Redesigning an antibody against a bacterial sulfur carrier

The surface this antibody covers is mostly helical, with several acidic side chains, an arginine and a small hydrophobic patch. It belongs to the bacterial molybdopterin synthase sulfur carrier subunit. Every structure here is predicted, and each outcome comes from comparing computed interfaces, with nothing measured at the bench.

The target sequence: MEVFLSGSLVDSLNGLTSVEVEAKTIRELLTRLIDRYPRLEDHLEEGIAVAIDGTIIRDDWETPIPVGSEVFLFPRIIGG

The starting antibody's variable domains: VH: DVQLQESGPGLVKPSQSLSLTCSVTGYSLTEFGAWNWIRQFPGNKLEWMGYIRQSGYTVYNPSLKNRVSITRDTSKNQFFLKLNSVTAEDTARYYCTRHRSGRTYWGQGTLVTVSA VL: DIVMTQSQKFMSTSVGDRVSITCKASQNVKNYLAWYQQKPGQSPKLLIYSASNRFTGVPDRFTGSGSGTDFTLTINNMKSEDLADYFCQQSYDPLSTFGAGTKLELK

Folding the sequences together gives this model.
Amino acid sequence: MEVFLSGSLVDSLNGLTSVEVEAKTIRELLTRLIDRYPRLEDHLEEGIAVAIDGTIIRDDWETPIPVGSEVFLFPRIIGG
Amino acid sequence: DVQLQESGPGLVKPSQSLSLTCSVTGYSLTEFGAWNWIRQFPGNKLEWMGYIRQSGYTVYNPSLKNRVSITRDTSKNQFFLKLNSVTAEDTARYYCTRHRSGRTYWGQGTLVTVSA
Amino acid sequence: DIVMTQSQKFMSTSVGDRVSITCKASQNVKNYLAWYQQKPGQSPKLLIYSASNRFTGVPDRFTGSGSGTDFTLTINNMKSEDLADYFCQQSYDPLSTFGAGTKLELK
Repeated sequence: MEVFLSGSLVDSLNGLTSVEVEAKTIRELLTRLIDRYPRLEDHLEEGIAVAIDGTIIRDDWETPIPVGSEVFLFPRIIGG
Repeated sequence: DVQLQESGPGLVKPSQSLSLTCSVTGYSLTEFGAWNWIRQFPGNKLEWMGYIRQSGYTVYNPSLKNRVSITRDTSKNQFFLKLNSVTAEDTARYYCTRHRSGRTYWGQGTLVTVSA
Repeated sequence: DIVMTQSQKFMSTSVGDRVSITCKASQNVKNYLAWYQQKPGQSPKLLIYSASNRFTGVPDRFTGSGSGTDFTLTINNMKSEDLADYFCQQSYDPLSTFGAGTKLELK
């Protein structure tokens, strides 16, 4: 699937704003992205938010990613 | 806190393989982070040799890629260095480290001498 | 490879001095820069990570500054226990690289 990234996360992808990756859960997605783009790991302590088909999943990394989903990653917004 | 301890033979003959173990306590190898091997030559030059990540994914220094392999045993919480076809130029102090979020934790290091 | 250059191999100093050690990266490493102290027979000890953050237990007299390609470790009020080798390391690229080190010596 194509996964879109925004905000400060893009700096970790050498200027790319999307990547092709296959994953069945948020945990698997983050693991595979970090294997390829290790600077993304630094954002884990700050928080990474994941939107699956417009629904923001903040902390449940075991959340499944349905086939055909639209997936976005962005920095967790403090205060919000 | 994470603790790392290197172990293995201190003397290796030329053309043989160097094998080292890093025993880890305080963190699981399956937690996020990079588990590295770094060596320090006589004269203090430091060289990153490679790492294994929480998933088992490995990256090696291109100058060593044909000779180096890093593996792990998650049940023992250990990771390993194998360096093939050693020469006297591989004589160094070998360290294992954990790196995450800019912070690096070092083992004590183990001296490996390559000599006939 | 990203080359890390510490142009001074040796620096002569005195107790009480302000000492600045420089490190230059061959390309932009943003703030992915660490400073280490190493004494004979010991492993490197982390002083500064992310260019300017002091690691736990590091005295306030150690400060890191810079970003991008030019970095400085400053020791204010130099003490005799600060005589050591100092290394920079970039971790911007998975292929992490180190400076050759700067050794502080007494005048």

Numbering runs sequentially along each chain instead of following an antibody scheme. Antibody residues are marked heavy or light, and unmarked residues belong to the target. Each trial is made on the running best, initially the starting design, and compared with it.

What happens when heavy p.Ser55Ala, light p.Tyr32Pro and light p.Pro94Val come together? Heavy Ser55 hydrogen-bonds to Asp35, light Tyr32 lies against Arg39 and hydrogen-bonds to Asp42, and light Pro94 rests on Pro38. The combination underperforms in silico. Heavy Ala55 meets Thr31, Arg32 and Asp35, with a backbone hydrogen bond to the last, but light Pro32 has no lasting contact and light Val94 only grazes Pro38. The light-chain losses may outweigh the gains, though no mutation is isolated.

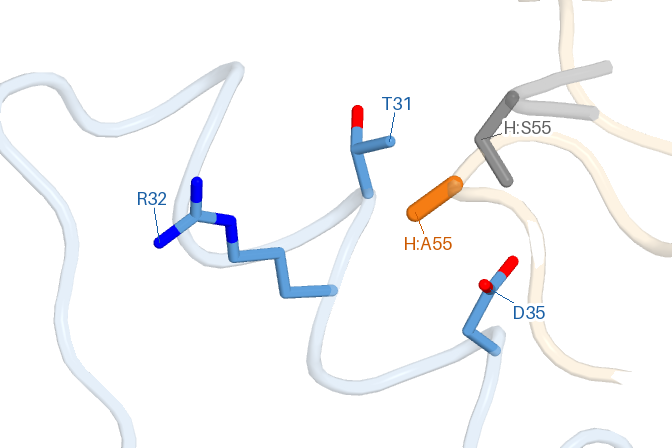
Heavy p.Ser55Ala beside Thr31, Arg32 and Asp35, with the old side chain gray, the new one orange and target residues blue. Here and below, any dashes link polar atoms that lie close in one sampled model; a bond that most other predictions lack is treated as absent in the text.

How does heavy p.Arg53Asp fare, in the second heavy-chain binding loop (CDR-H2), where the arginine forms a salt bridge with Glu41? It underperforms badly in silico, and the antibody can no longer be placed reliably. Reversing the charge probably turns attraction into repulsion near Glu41 and Asp35.

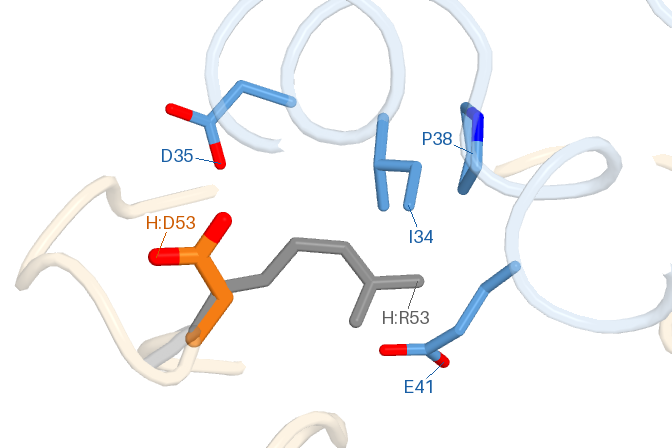
Heavy p.Arg53Asp laid onto the earlier pose, with Ile34, Asp35, Pro38 and Glu41.

What about light p.Tyr32Asp, which replaces the CDR-L1 ring touching Arg39 and Asp42? This variant underperforms in silico. Aspartate could in principle pair with Arg39, but it ends up near the equally negative Asp42. Packing and a hydrogen bond appear to have been traded for repulsion.

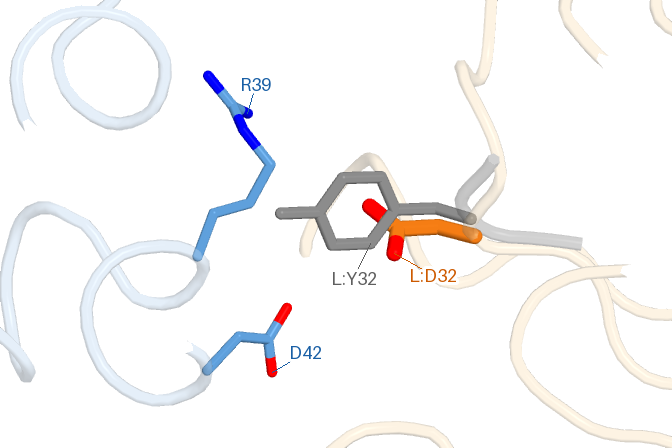
Light p.Tyr32Asp with Arg39 and Asp42.

What does heavy p.Phe32Thr do in CDR-H1, where the phenylalanine nestles against Ile34, Leu44 and Trp61? In silico it underperforms by a wide margin, leaving the binding arrangement uncertain. Threonine is likely too short and polar to cover this hydrophobic patch.

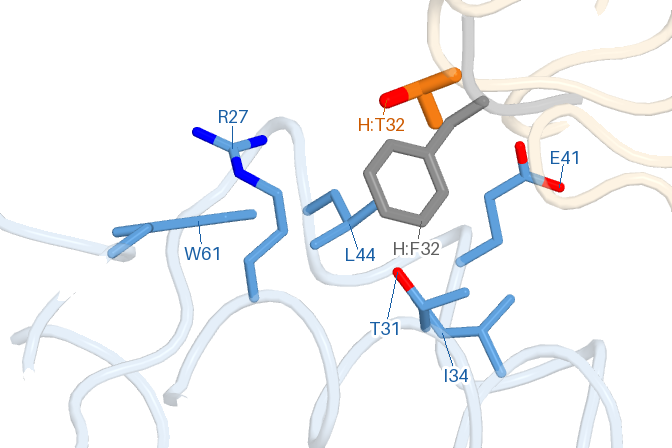
Heavy p.Phe32Thr among Ile34, Leu44 and Trp61.

And heavy p.Phe32Ile, joined by heavy p.Ser101Leu and light p.Lys30Arg? Besides the ring on that patch, these replace a serine hydrogen-bonded to Glu45 and a lysine paired with Asp11. The trio greatly underperforms in silico and yields no trustworthy complex. Branched isoleucine may fit less well than a flat ring, but the other mutations could also be responsible.

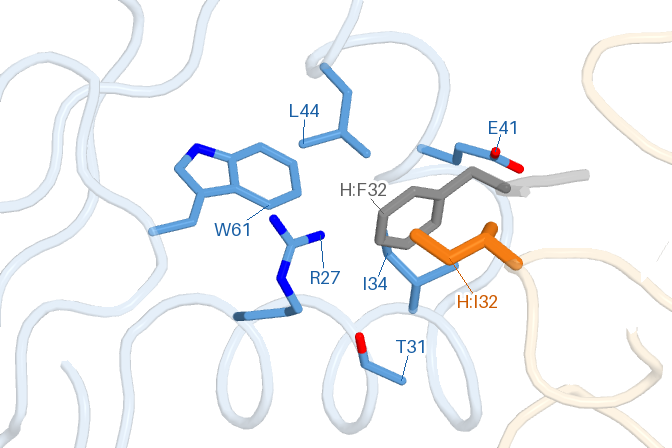
Heavy p.Phe32Ile facing Ile34, Leu44 and Trp61.

What comes of pairing heavy p.Ser101Leu with light p.Tyr32Phe and light p.Tyr92Trp? Heavy Ser101 bonds to Glu45 and light Tyr32 to Asp42, while both tyrosines lean on Arg39, light Tyr92 adding a backbone hydrogen bond. The set underperforms sharply in silico, with no dependable placement. It removes three hydroxyls, two of them bonded to target acids, which may matter, but the effects cannot be separated.

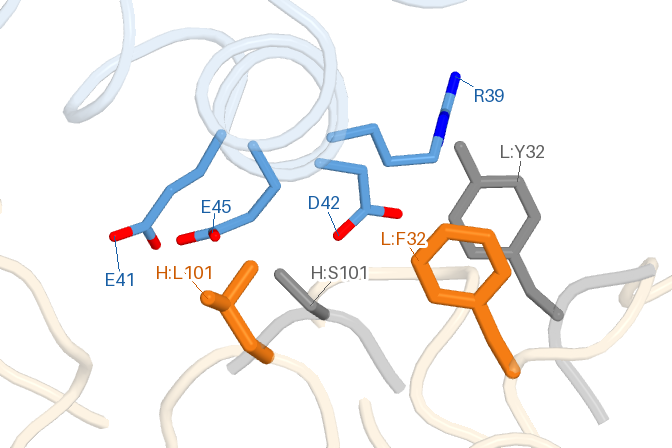
Heavy p.Ser101Leu and light p.Tyr32Phe with Arg39, Glu41, Asp42 and Glu45.

How does light p.Pro94Trp play out in CDR-L3, where the proline sits against Pro38? The mutant severely underperforms in silico, and the prediction cannot settle on a complex. Tryptophan's double ring may be too bulky for this spot.

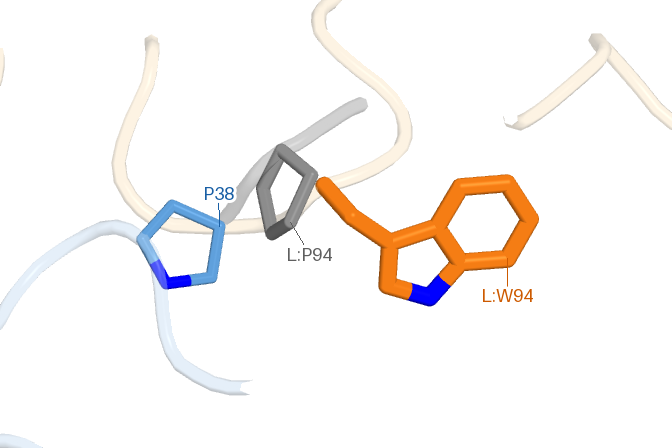
Light p.Pro94Trp next to Pro38.

What follows from heavy p.Ser101Tyr, at the CDR-H3 serine that hydrogen-bonds to Glu45? It outperforms the starting design in silico and becomes the running best. The tyrosine spreads across Glu41, Asp42, Leu44 and Glu45, and heavy Phe32 also reaches Thr31. A broad ring with a polar tip plausibly suits this partly charged surface, covering much more than serine can.

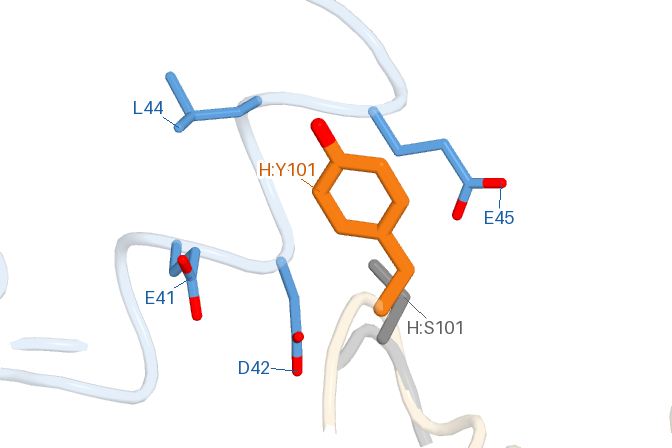
Heavy p.Ser101Tyr with Glu41, Asp42, Leu44 and Glu45.

What is the effect of light p.Tyr92Arg, given the tyrosine's packing and backbone hydrogen bond with Arg39? In silico, the variant underperforms the running best by a long way. The new arginine scarcely reaches Arg39, and light Pro94 loses its hold on Pro38. Two positive side chains probably keep apart, loosening the loop.

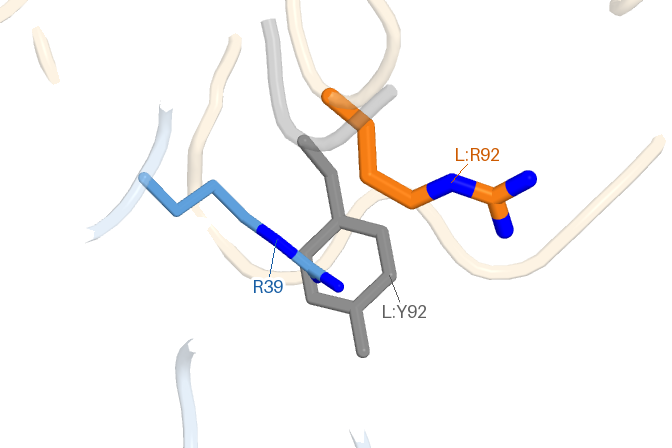
Light p.Tyr92Arg opposite Arg39.

How about heavy p.Tyr57Gly, which removes a CDR-H2 ring lying against Asp35? This one underperforms in silico. Glycine makes no persistent contact, and although heavy Phe32 picks up Leu30, that apparently does not repay the lost cover over Asp35.

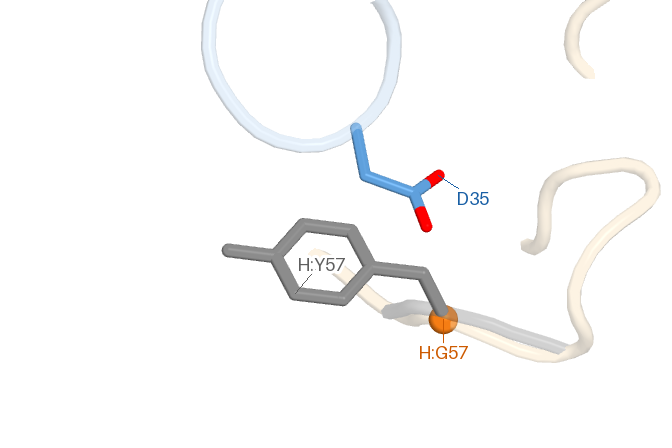
Heavy p.Tyr57Gly near Asp35.

What does heavy p.Arg53Leu bring to the position that pairs with Glu41? It underperforms steeply in silico, with no credible docking. Leucine adds no negative charge, so losing the arginine seems damaging even without the repulsion expected from aspartate.

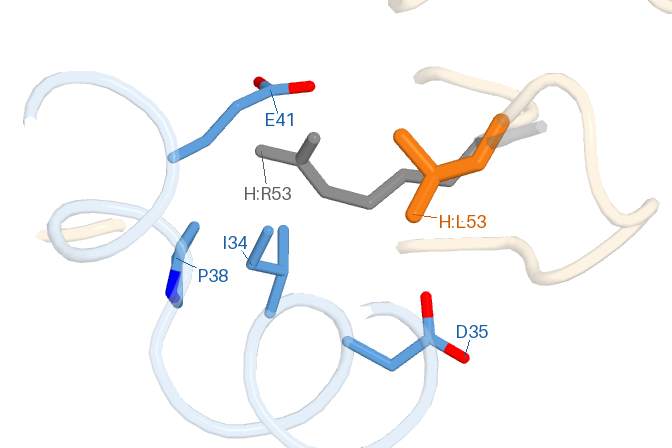
Heavy p.Arg53Leu overlaid on the earlier pose, with Ile34, Asp35, Pro38 and Glu41.

Where do heavy p.Gly33Ala, heavy p.Gln54Asn and light p.Pro94Gly lead? Heavy Gly33 makes a backbone hydrogen bond to Glu41, heavy Gln54 skims Thr31, and light Pro94 rests on Pro38. Together they outperform the running best in silico, and all three are carried forward. None of the new residues makes much contact. Instead, heavy Arg53 gains packing and a second salt bridge with Asp35, while heavy Phe32 exchanges Thr31 and Trp61 for Glu41. The benefit may be indirect and cannot be credited to one mutation.

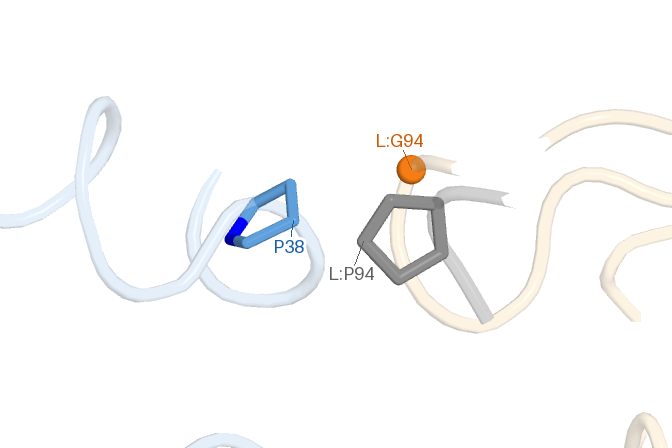
Light p.Pro94Gly beside Pro38.

What changes with heavy p.Gly102Ser, at a CDR-H3 glycine that only brushes Glu41? The serine version outperforms in silico and takes over as the running best. It hydrogen-bonds to Asp42 through both backbone and side chain, a likely source of the gain, since a hydroxyl is a natural partner for a carboxylate. Heavy Phe32 also leaves Glu41, regains Thr31 and Trp61, and adds Leu30.

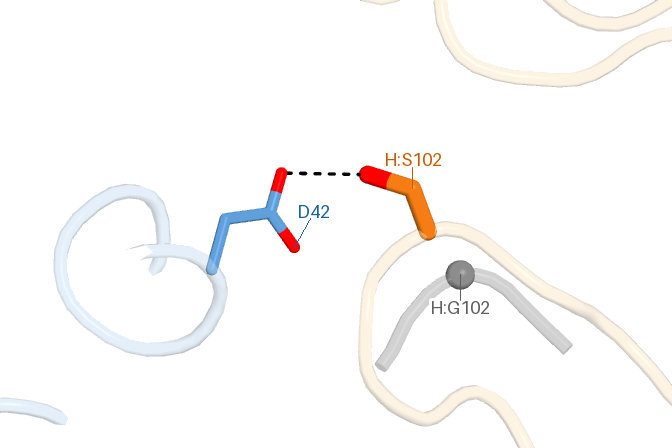
Heavy p.Gly102Ser with Asp42.

How does heavy p.Arg53Thr do, now that the arginine bridges both Asp35 and Glu41? It markedly underperforms in silico. Threonine hydrogen-bonds to Asp35, but both salt bridges vanish, as does the backbone bond from heavy Ser102 to Asp42. With acidic, hydrophobic and neutral polar replacements all falling behind, this position seems to need length and positive charge.

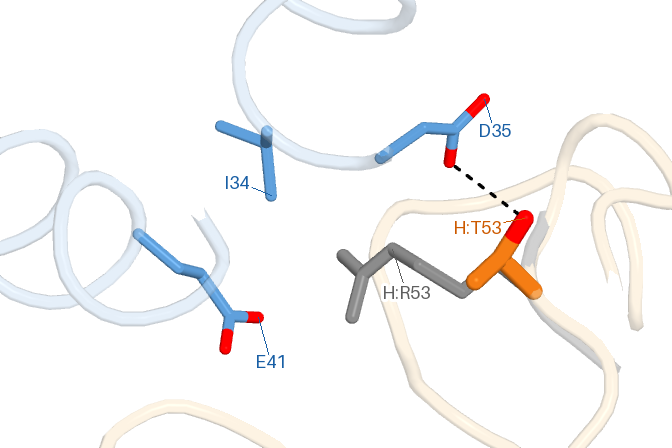
Heavy p.Arg53Thr with Ile34, Asp35 and Glu41.

What if heavy p.Ala33Val, heavy p.Tyr57Leu and heavy p.Tyr101Ser are combined? Heavy Ala33 is just within reach of Glu41, and heavy Tyr57 covers Asp35. Heavy Tyr101 now lies on Glu41 and Glu45, with a backbone hydrogen bond to Glu41. The result underperforms drastically in silico. The valine and leucine keep similar contacts, but heavy Ser101 turns to Asp42, as does light Tyr32, and heavy Ser102 loses both bonds there. Disruption of CDR-H3 is a reasonable suspect, though untested alone.

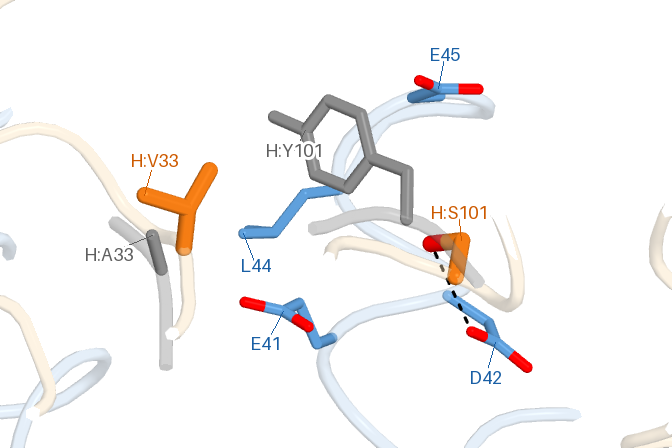
Heavy p.Tyr101Ser and heavy p.Ala33Val with Glu41, Asp42, Leu44 and Glu45.

What happens with heavy p.Arg100Tyr, where the CDR-H3 arginine hardly meets Glu41? In silico, it underperforms. The new ring lies against Glu41 and Glu45, and heavy Ala33 gains a backbone bond to Glu41, but heavy Tyr101 loses its grip on Glu41 and shifts toward Asp42. The neighboring rings may compete, and losing a positive charge near these acids could also hurt.

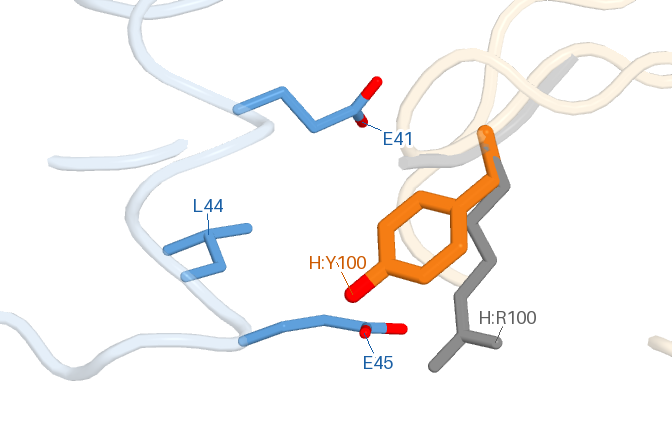
Heavy p.Arg100Tyr with Glu41, Leu44 and Glu45.

How do heavy p.Tyr101Trp, heavy p.Arg103Trp and light p.Tyr32Trp fare together? Heavy Tyr101 covers Glu41 and Glu45, heavy Arg103 forms a salt bridge with Glu45, and light Tyr32 leans on Arg39. The triple mutant underperforms dramatically in silico and gives no convincing pose. Crowding and the lost salt bridge are both plausible causes.

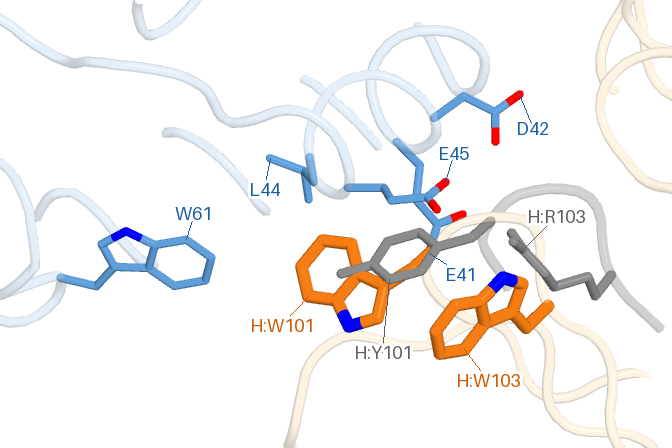
Heavy p.Tyr101Trp and heavy p.Arg103Trp with Glu41, Asp42, Leu44, Glu45 and Trp61.

The best design overall carries heavy p.Gly33Ala, p.Gln54Asn, p.Ser101Tyr and p.Gly102Ser, plus light p.Pro94Gly. It far outperforms the starting antibody in silico, and its interface is confidently predicted.

Its sequence: VH: DVQLQESGPGLVKPSQSLSLTCSVTGYSLTEFAAWNWIRQFPGNKLEWMGYIRNSGYTVYNPSLKNRVSITRDTSKNQFFLKLNSVTAEDTARYYCTRHRYSRTYWGQGTLVTVSA VL: DIVMTQSQKFMSTSVGDRVSITCKASQNVKNYLAWYQQKPGQSPKLLIYSASNRFTGVPDRFTGSGSGTDFTLTINNMKSEDLADYFCQQSYDGLSTFGAGTKLELK

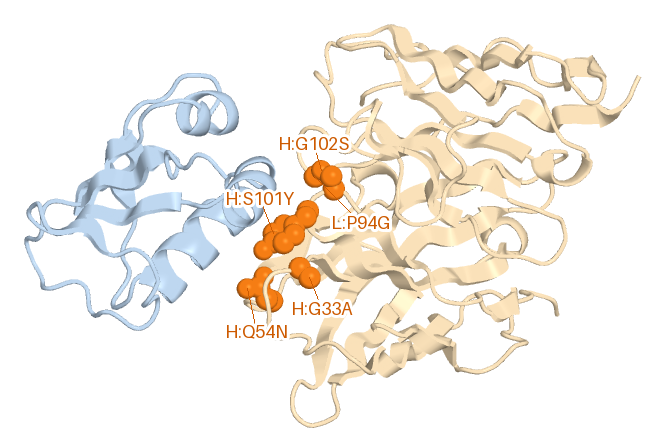
The final complex, with the target pale blue, the antibody pale orange and side chains that differ from the start as orange spheres.

For this target, the predictions favor an aromatic anchor accompanied by partners for the acids. Heavy Phe32 covers Leu30, Thr31, Ile34, Leu44 and Trp61, while heavy Arg53 supplies a long, positive side chain between Asp35 and Glu41. Heavy Ser55 and heavy Tyr57 add a hydrogen bond and packing at Asp35. In CDR-H3, the favored pattern is a ring at heavy 101 over Glu41 and Glu45, a small hydrogen-bond donor at heavy 102 for Asp42, and arginine at heavy 103 for Glu45.

The light chain gathers around Arg39, with light Tyr32 and light Tyr92 packed against it and light Asp93 forming a salt bridge. Light Lys30 ends up near that same positive charge, a possible remaining weakness.

The predictions argue against shrinking heavy Phe32 or heavy Tyr57, removing the charge at heavy 53, or introducing like charges at light 32 and light 92. They also disfavor tryptophan at light 94 and a second tyrosine at heavy 100: added bulk helps here when it covers new surface without displacing its neighbors.